Q: How does a nanobody grip a site where acidic loops lie beside strands bearing aromatic and aliphatic side chains?

A: That is the problem posed by this target, a bacterial cupin domain-containing protein. Carboxylates need polar partners when buried, while nonpolar surfaces need a close fit. All structures here, and all verdicts on binding, are computed rather than measured.

Q: The target is: MKSAGKSQFQAAELDAVVAKAKAQSDGYAAEILRSELLSVGLYTLPAGGLDDQTPHDEDEVYYTVRGRSMFAVDGREHTVRPGTLLFVPARAEHRFHDIEDELVLIVFWAPPEGTGAATGNQ

The starting binder, numbered sequentially rather than by an antibody scheme, is: EVQLVESGGGLVQTGDSLRLSCAASGSDIRKLNSAWFRQAPGKQRELVARVTYTDIIDYADFAKVRFTISRDTAKQTVYLQMSSLRPEDTAVYYCAVMERIRRYWGQGTQVTVSS

The two are predicted to dock like this:
Amino acid sequence: MKSAGKSQFQAAELDAVVAKAKAQSDGYAAEILRSELLSVGLYTLPAGGLDDQTPHDEDEVYYTVRGRSMFAVDGREHTVRPGTLLFVPARAEHRFHDIEDELVLIVFWAPPEGTGAATGNQ
Amino acid sequence: EVQLVESGGGLVQTGDSLRLSCAASGSDIRKLNSAWFRQAPGKQRELVARVTYTDIIDYADFAKVRFTISRDTAKQTVYLQMSSLRPEDTAVYYCAVMERIRRYWGQGTQVTVSS
Repeated sequence: MKSAGKSQFQAAELDAVVAKAKAQSDGYAAEILRSELLSVGLYTLPAGGLDDQTPHDEDEVYYTVRGRSMFAVDGREHTVRPGTLLFVPARAEHRFHDIEDELVLIVFWAPPEGTGAATGNQ
Repeated sequence: EVQLVESGGGLVQTGDSLRLSCAASGSDIRKLNSAWFRQAPGKQRELVARVTYTDIIDYADFAKVRFTISRDTAKQTVYLQMSSLRPEDTAVYYCAVMERIRRYWGQGTQVTVSS
């Protein structure tokens, strides 16, 4: 019997993650941490920017480190400010909008980003 | 990993038409938001046209009349049909797609419009 792979301890510093993301991509998103059961990423949106993301098959939580905006999900509106925590269930359409100050968000995905479709809904 | 390859750029004259193509691989463009951007020398990259995964289309003001975005999901290709081209349309044109929160870019194709 083969045991499932075990995740190992990981640590990251947000300022370093932000700097690396801006050096290697469009500064939009980067994966920070990953295990078998979850992943953690960075998502940034500039002031006045458009959040044109597409739905996903994973549950997710946004934690707002910096910025101010509105957030739409399933026809409801919520105010976003530093410290705001948002749970978004799989497949829900959602977007940040009316971004007044650049958003810096930590995103938690369960299961890991991009893997939810493999489990299939019954 | 989504990969994008643009083609169809070139040198044309004012008033000409040109069709840009963007071949996508690594994901199904039916699940993606797709867009064309352009960047003229010394300027910031700007949106030209976007089509969402639900087929909602948006154009920049300068593109509304003269440019048409479309896609062929069987060929996994995004198109930009440009007509009545002007010297100010000279730029590198970039294909972009959005998958969840990740944006992917092609390497760009040069469009040069002479008088």

The first trial is Tyr53Lys, in CDR2. The binder's tyrosine rests on target Thr54 and Pro55 and hydrogen-bonds to Glu93. Is affinity expected to increase?

A: No, a large decrease is expected, with no reliable pose. Lysine could pair with Glu93, but probably cannot replace the ring's flat contact.

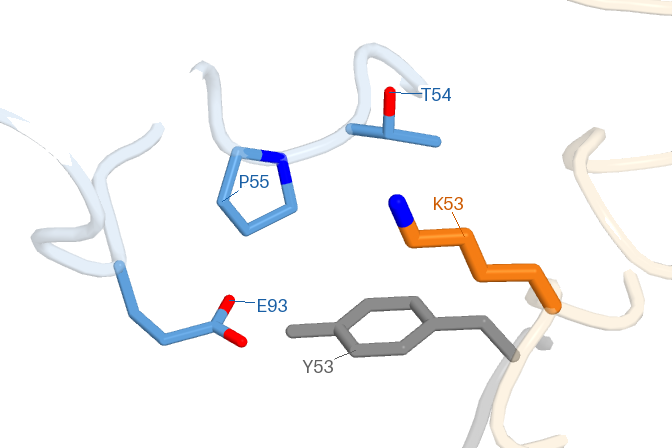
Tyr53Lys near target Thr54, Pro55 and Glu93, with the old side chain gray, the new one orange and target residues blue. These views use one predicted model apiece and draw its polar contacts as dashes; only those that persist from model to model count as bonds in the text.

Q: In CDR3, Arg100 hydrogen-bonds through its backbone to target Thr54 and touches His56 and Trp109. Both it and Arg102 form salt bridges with target Glu113. What is your estimate for Arg100Ile+Arg102Tyr?

A: Binding weakens greatly, by this estimate, and no dependable complex emerges. Removing both charges beside Glu113 may be responsible, but the swaps cannot be separated here.

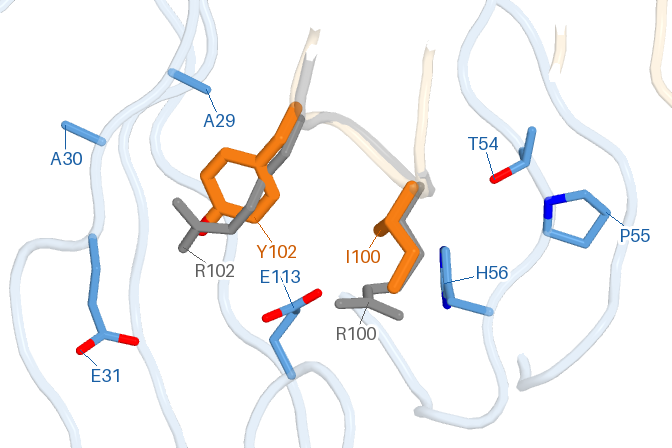
Arg100Ile+Arg102Tyr near target Ala29, Thr54, His56 and Glu113.

Q: Arg103, also in CDR3, forms a salt bridge with target Asp52. With Arg100Ile+Arg103Gln, does predicted binding go down?

A: Yes, steeply, and the docking becomes uncertain. Two positive charges again leave an acidic site, and either swap could be at fault.

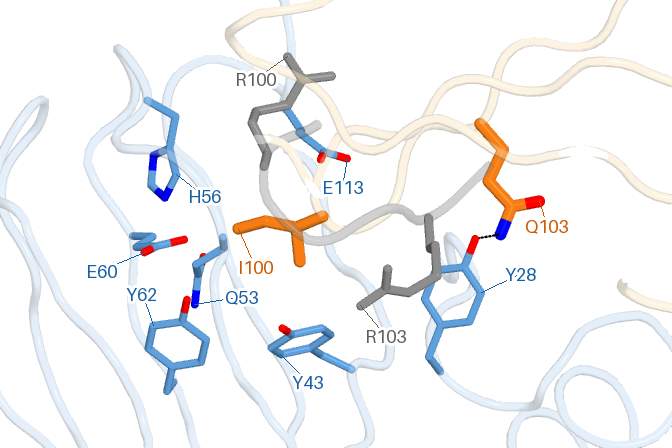
Arg100Ile+Arg103Gln near target Tyr28, Gln53, His56 and Glu113.

Q: Would Arg103Tyr alone, replacing that partner of Asp52, be preferred over the running best?

A: No, the running best is predicted to bind far better. The variant has no trustworthy pose, suggesting that a bulky neutral ring serves the aspartate poorly.

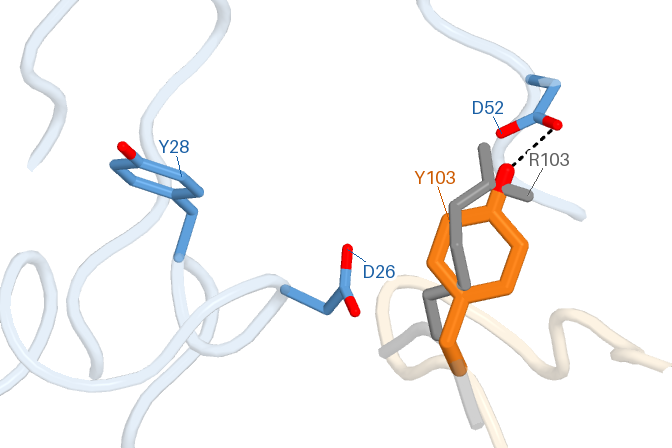
Arg103Tyr near target Asp26, Tyr28 and Asp52.

Q: Binder Asp58, in CDR2, has no steady target contact. How does predicted affinity respond to Asp58Glu?

A: It holds about steady, so the swap is not kept. Glutamate finds no lasting partner either, and the framework's Trp105 loses its hydrogen bond to target Asp26 at little apparent cost.

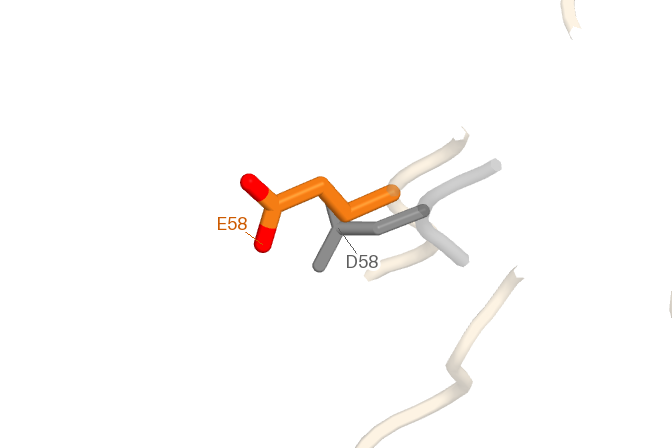
Asp58Glu, with no target residue close enough to draw.

Q: Ile101, in CDR3, nestles among target Ala29, Tyr43, Gln53 and Trp109, while Tyr53 covers Thr54 and Pro55. Is Tyr53Ser+Ile101Tyr predicted to bind worse?

A: Yes, far worse, without a credible pose. Serine may leave a gap or tyrosine may crowd the isoleucine's niche, or both.

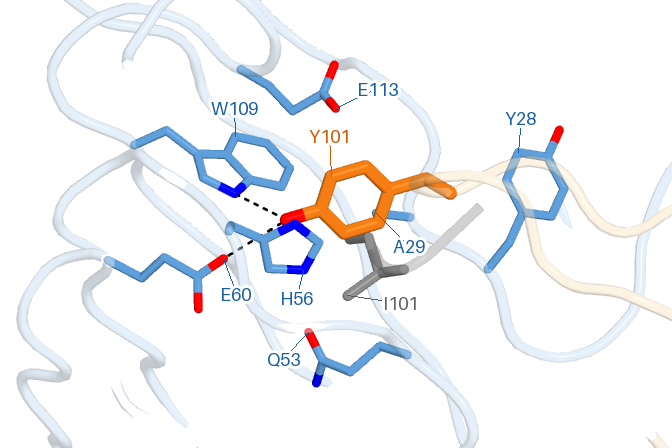
Ile101Tyr near target Ala29, Gln53 and Trp109.

Q: Arg50, in CDR2, only grazes target Leu50 and Asp52. Is Arg50Ile expected to raise affinity?

A: No, a large drop is expected, and the pose is unresolved. Such light contacts do not explain it, though positive charge near Asp52 may matter.

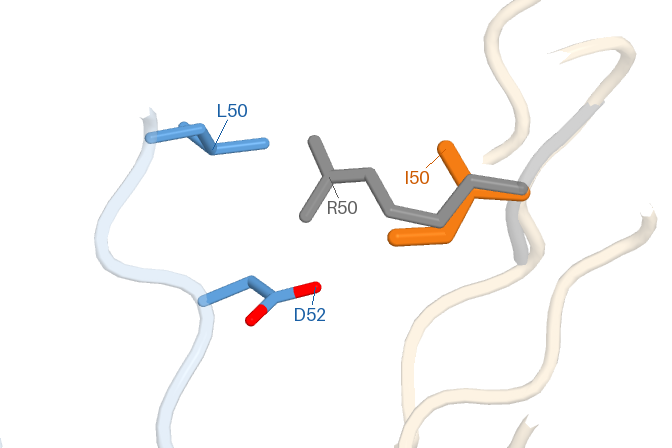
Arg50Ile laid onto the earlier design's pose, near target Leu50 and Asp52.

Q: Asn33, in CDR1, hydrogen-bonds to the backbone of target Asp52 and touches Thr54, while Arg103 pairs with the Asp52 side chain. Does Asn33Val+Arg103Leu strengthen, weaken or preserve binding?

A: It weakens it severely, by this estimate, leaving no convincing pose. Neither new side chain can hydrogen-bond, so Asp52 probably loses two partners together.

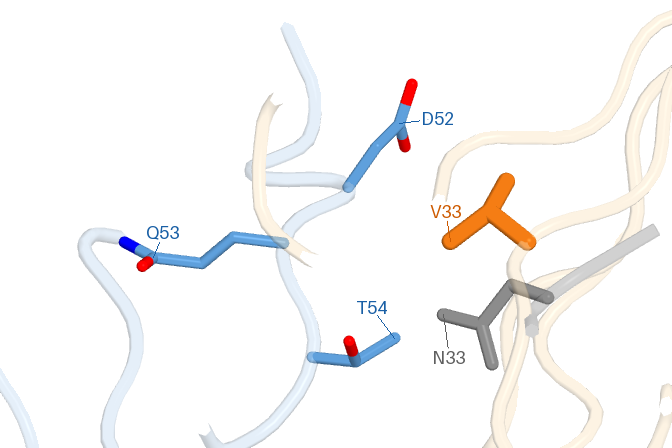
Asn33Val near target Asp52, Gln53 and Thr54.

Q: Arg100 meets Thr54 with its backbone and His56, Trp109 and Glu113 besides. After Arg100Asn, does predicted binding fall?

A: No, it stays roughly level, and the running best stands. Asparagine keeps the Thr54 bonds and His56 contact, gives up Trp109 and hydrogen-bonds to Glu113. Binder Trp105 loses its bond to Asp26. The charge at position 100 looks dispensable.

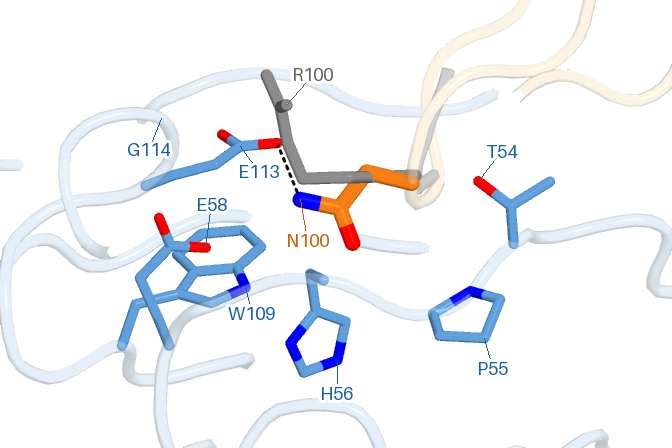
Arg100Asn near target Thr54, His56, Trp109 and Glu113.

Q: Would Arg100Phe, at that same spot, be preferred over the running best?

A: No, the running best is predicted to bind better, and the variant's placement is unsure. A rigid nonpolar ring may fit badly beside Glu113, where flexible or polar side chains manage.

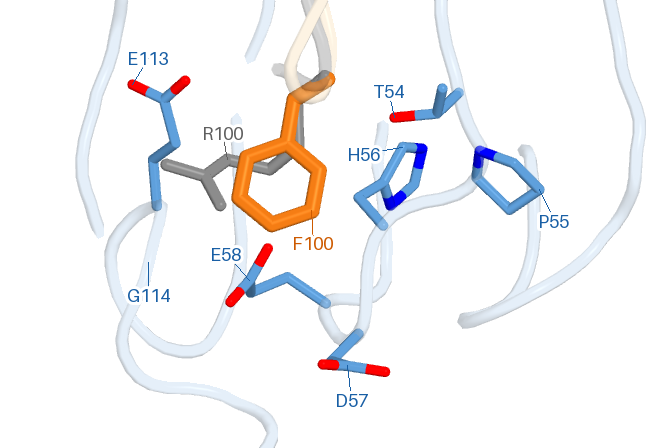
Arg100Phe near target Thr54, His56 and Glu113.

Q: Met98, in CDR3, lies against target Asp52 and Gln53, and Arg103 bridges to Asp52. Describe the predicted effect of Met98Asn+Arg103His.

A: Affinity holds about steady in the model, so neither swap is kept. Asn98 hydrogen-bonds to the Asp52 backbone and His103 to that same residue, while binder Asn33 slips off Thr54 and Arg100 off Trp109. The two new bonds may offset the lost salt bridge.

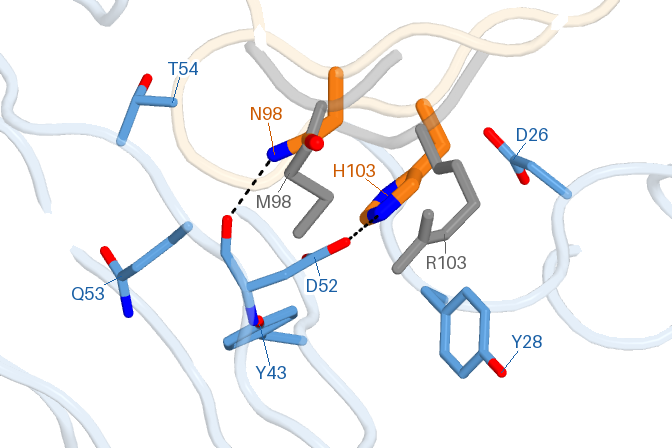
Met98Asn+Arg103His near target Tyr43, Asp52 and Gln53.

Q: Arg100Gly removes the side chain that reaches His56, Trp109 and Glu113. Is it predicted to bind worse?

A: No, better, and it becomes the running best. The backbone bonds to Thr54 survive, and binder Arg103 now touches and hydrogen-bonds to target Tyr28. The backbone seems to be what counts here, and glycine may let the loop settle more easily.

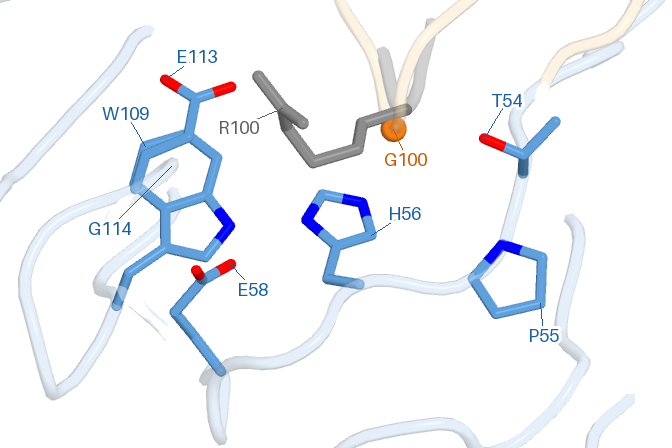
Arg100Gly near target Thr54, His56, Trp109 and Glu113.

Q: With Arg103 now engaging both Tyr28 and Asp52, is Arg103Phe expected to increase affinity?

A: No, a large decrease is expected, with no reliable pose. Phenylalanine might stack on Tyr28, but it offers the aspartate neither charge nor hydrogen bond.

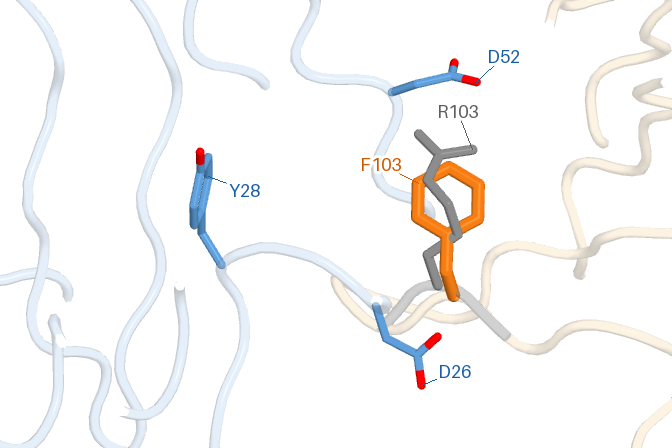
Arg103Phe near target Asp26, Tyr28 and Asp52.

Q: Asn33 still bonds to the Asp52 backbone and touches Thr54. What is your estimate for Asn33Ser?

A: Binding strengthens, by this estimate, and the swap is carried forward. Serine keeps the hydrogen bond and rests against Asp52 instead of Thr54. Binder Arg50 gains contact with Asp52 and Met98 with Tyr43, though Arg103 loses its Tyr28 bond. The shorter side chain probably permits a closer approach.

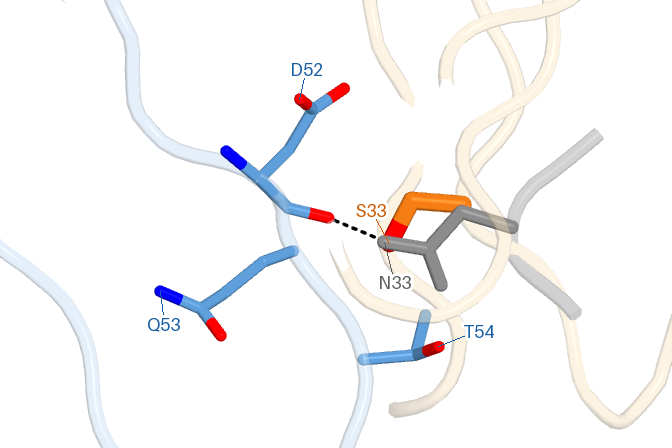
Asn33Ser near target Asp52, Gln53 and Thr54.

Q: Neighbouring Leu32 just brushes target Thr54. After Leu32Trp, does predicted binding go down?

A: Yes, it does. Tryptophan makes no more of Thr54, and binder Tyr53 loses its packing against Glu93, so the added bulk may disturb CDR2.

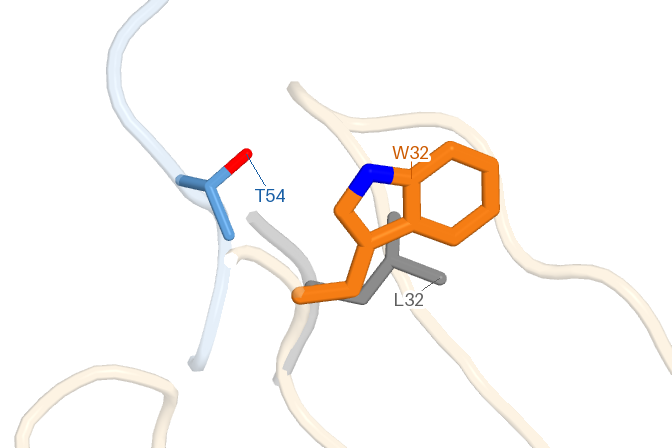
Leu32Trp near target Thr54.

Q: Arg102 lies against target Glu113 in a salt bridge. Would Arg102Tyr alone be preferred over the running best?

A: No, the running best is predicted to bind better. Tyrosine touches Ala29, Ala30 and Glu113, but the extra packing apparently does not repay the lost charge pair.

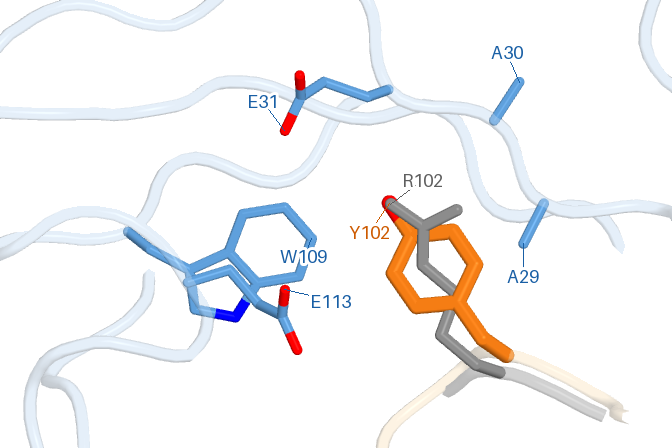
Arg102Tyr near target Ala29, Ala30 and Glu113.

Q: Binder Arg50 now contacts target Leu50 and Asp52, and Met98 contacts Tyr43, Asp52 and Gln53. Describe the predicted change with Arg50Lys+Met98Arg.

A: Predicted affinity rises, and both swaps join the running best. Lys50 forms salt bridges with Asp26 and Asp52 and hydrogen-bonds to the Leu50 backbone. Arg98 pairs with Asp52, hydrogen-bonds to Tyr43 and still touches Gln53. Binder Arg103 also reaches Asp26, and framework Leu47 meets Ser25 and Asp26. The denser charge network likely helps, though neither swap can be credited alone.

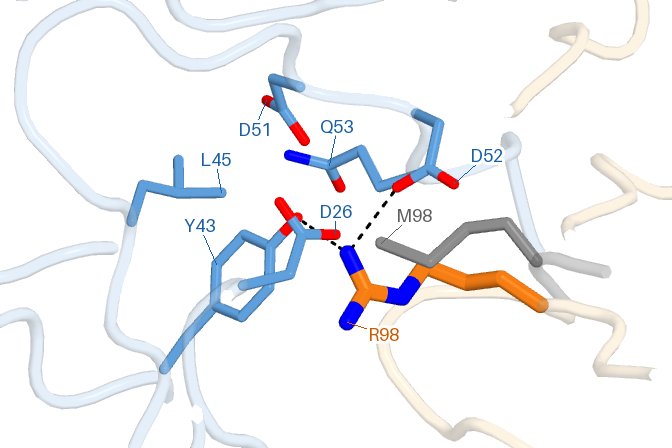
Met98Arg near target Tyr43, Asp52 and Gln53.

Q: Arg103 now bridges both Asp26 and Asp52. Is Arg103Ser predicted to bind worse?

A: Yes, far worse. Serine makes no steady contact, and framework Arg45 loses its backbone bond to target Ser25. Serine is probably too short to reach either aspartate, and the other cations evidently do not compensate.

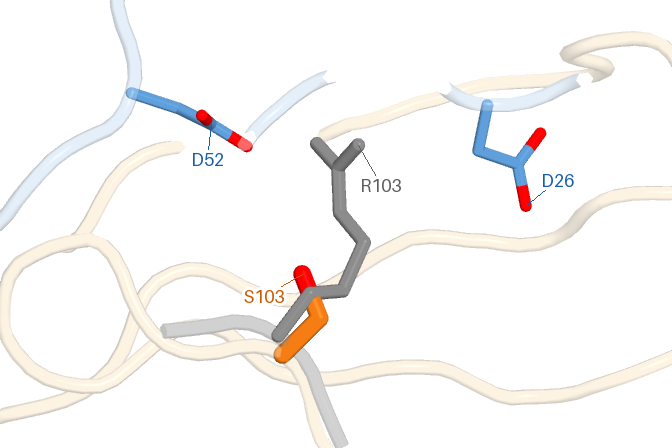
Arg103Ser near target Asp26 and Asp52.

Q: Ser33 touches Asp52 and bonds to its backbone. Is the reversion Ser33Asn expected to increase affinity?

A: No, a large decrease is expected. Asparagine keeps the bond and returns to Thr54, but the pose shifts. Binder Arg98 gains a salt bridge with Asp51, while framework Phe37 loses Asp26, and Arg45 and Leu47 lose their bonds to Ser25. This tighter arrangement seems to depend on the smaller residue.

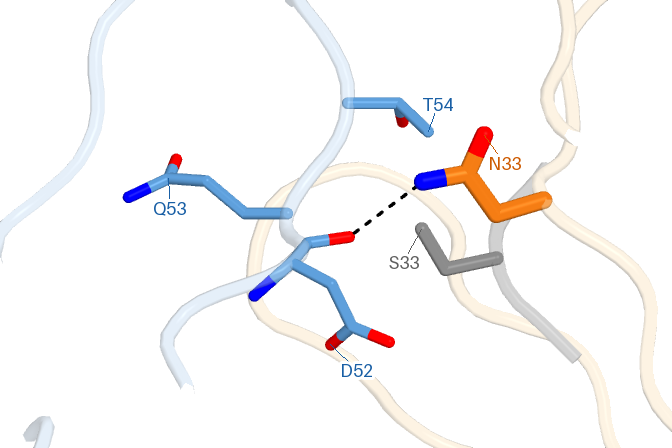
Ser33Asn near target Asp52, Gln53 and Thr54.

Q: Which design is best overall?

A: The one carrying Asn33Ser+Arg50Lys+Met98Arg+Arg100Gly. It is predicted to bind far better than the start, with a confidently modelled interface.

Its sequence is: EVQLVESGGGLVQTGDSLRLSCAASGSDIRKLSSAWFRQAPGKQRELVAKVTYTDIIDYADFAKVRFTISRDTAKQTVYLQMSSLRPEDTAVYYCAVREGIRRYWGQGTQVTVSS

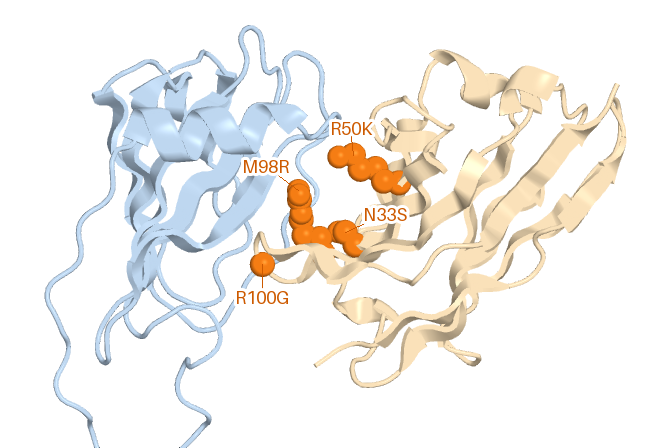
The final complex, with the target pale blue, the binder pale orange and the changed side chains as orange spheres.

Q: What does this target want from a binder?

A: The predictions favor positive side chains around its Asp26 and Asp52, supplied by binder Lys50, Arg98 and Arg103, with Arg102 facing Glu113. They favor a small hydrogen-bonding residue at binder position 33, and glycine at 100, whose backbone pairs with target Thr54.

Binder Tyr53 covers Thr54 and Pro55, and Ile101 fills the niche by Tyr43 and Trp109, though that isoleucine is never changed alone. Framework residues 37, 44, 45 and 47 add contacts along the target's Ala23 to Asp26 stretch.

The predictions disfavor aromatic rings at binder positions 32, 100 and 102, isoleucine at 50 and lysine at 53. At 103, tyrosine, phenylalanine and serine all fare badly, and histidine holds level in its one trial, alongside Asn98. Positive charge appears to pay at particular positions, rather than everywhere an acid lies nearby.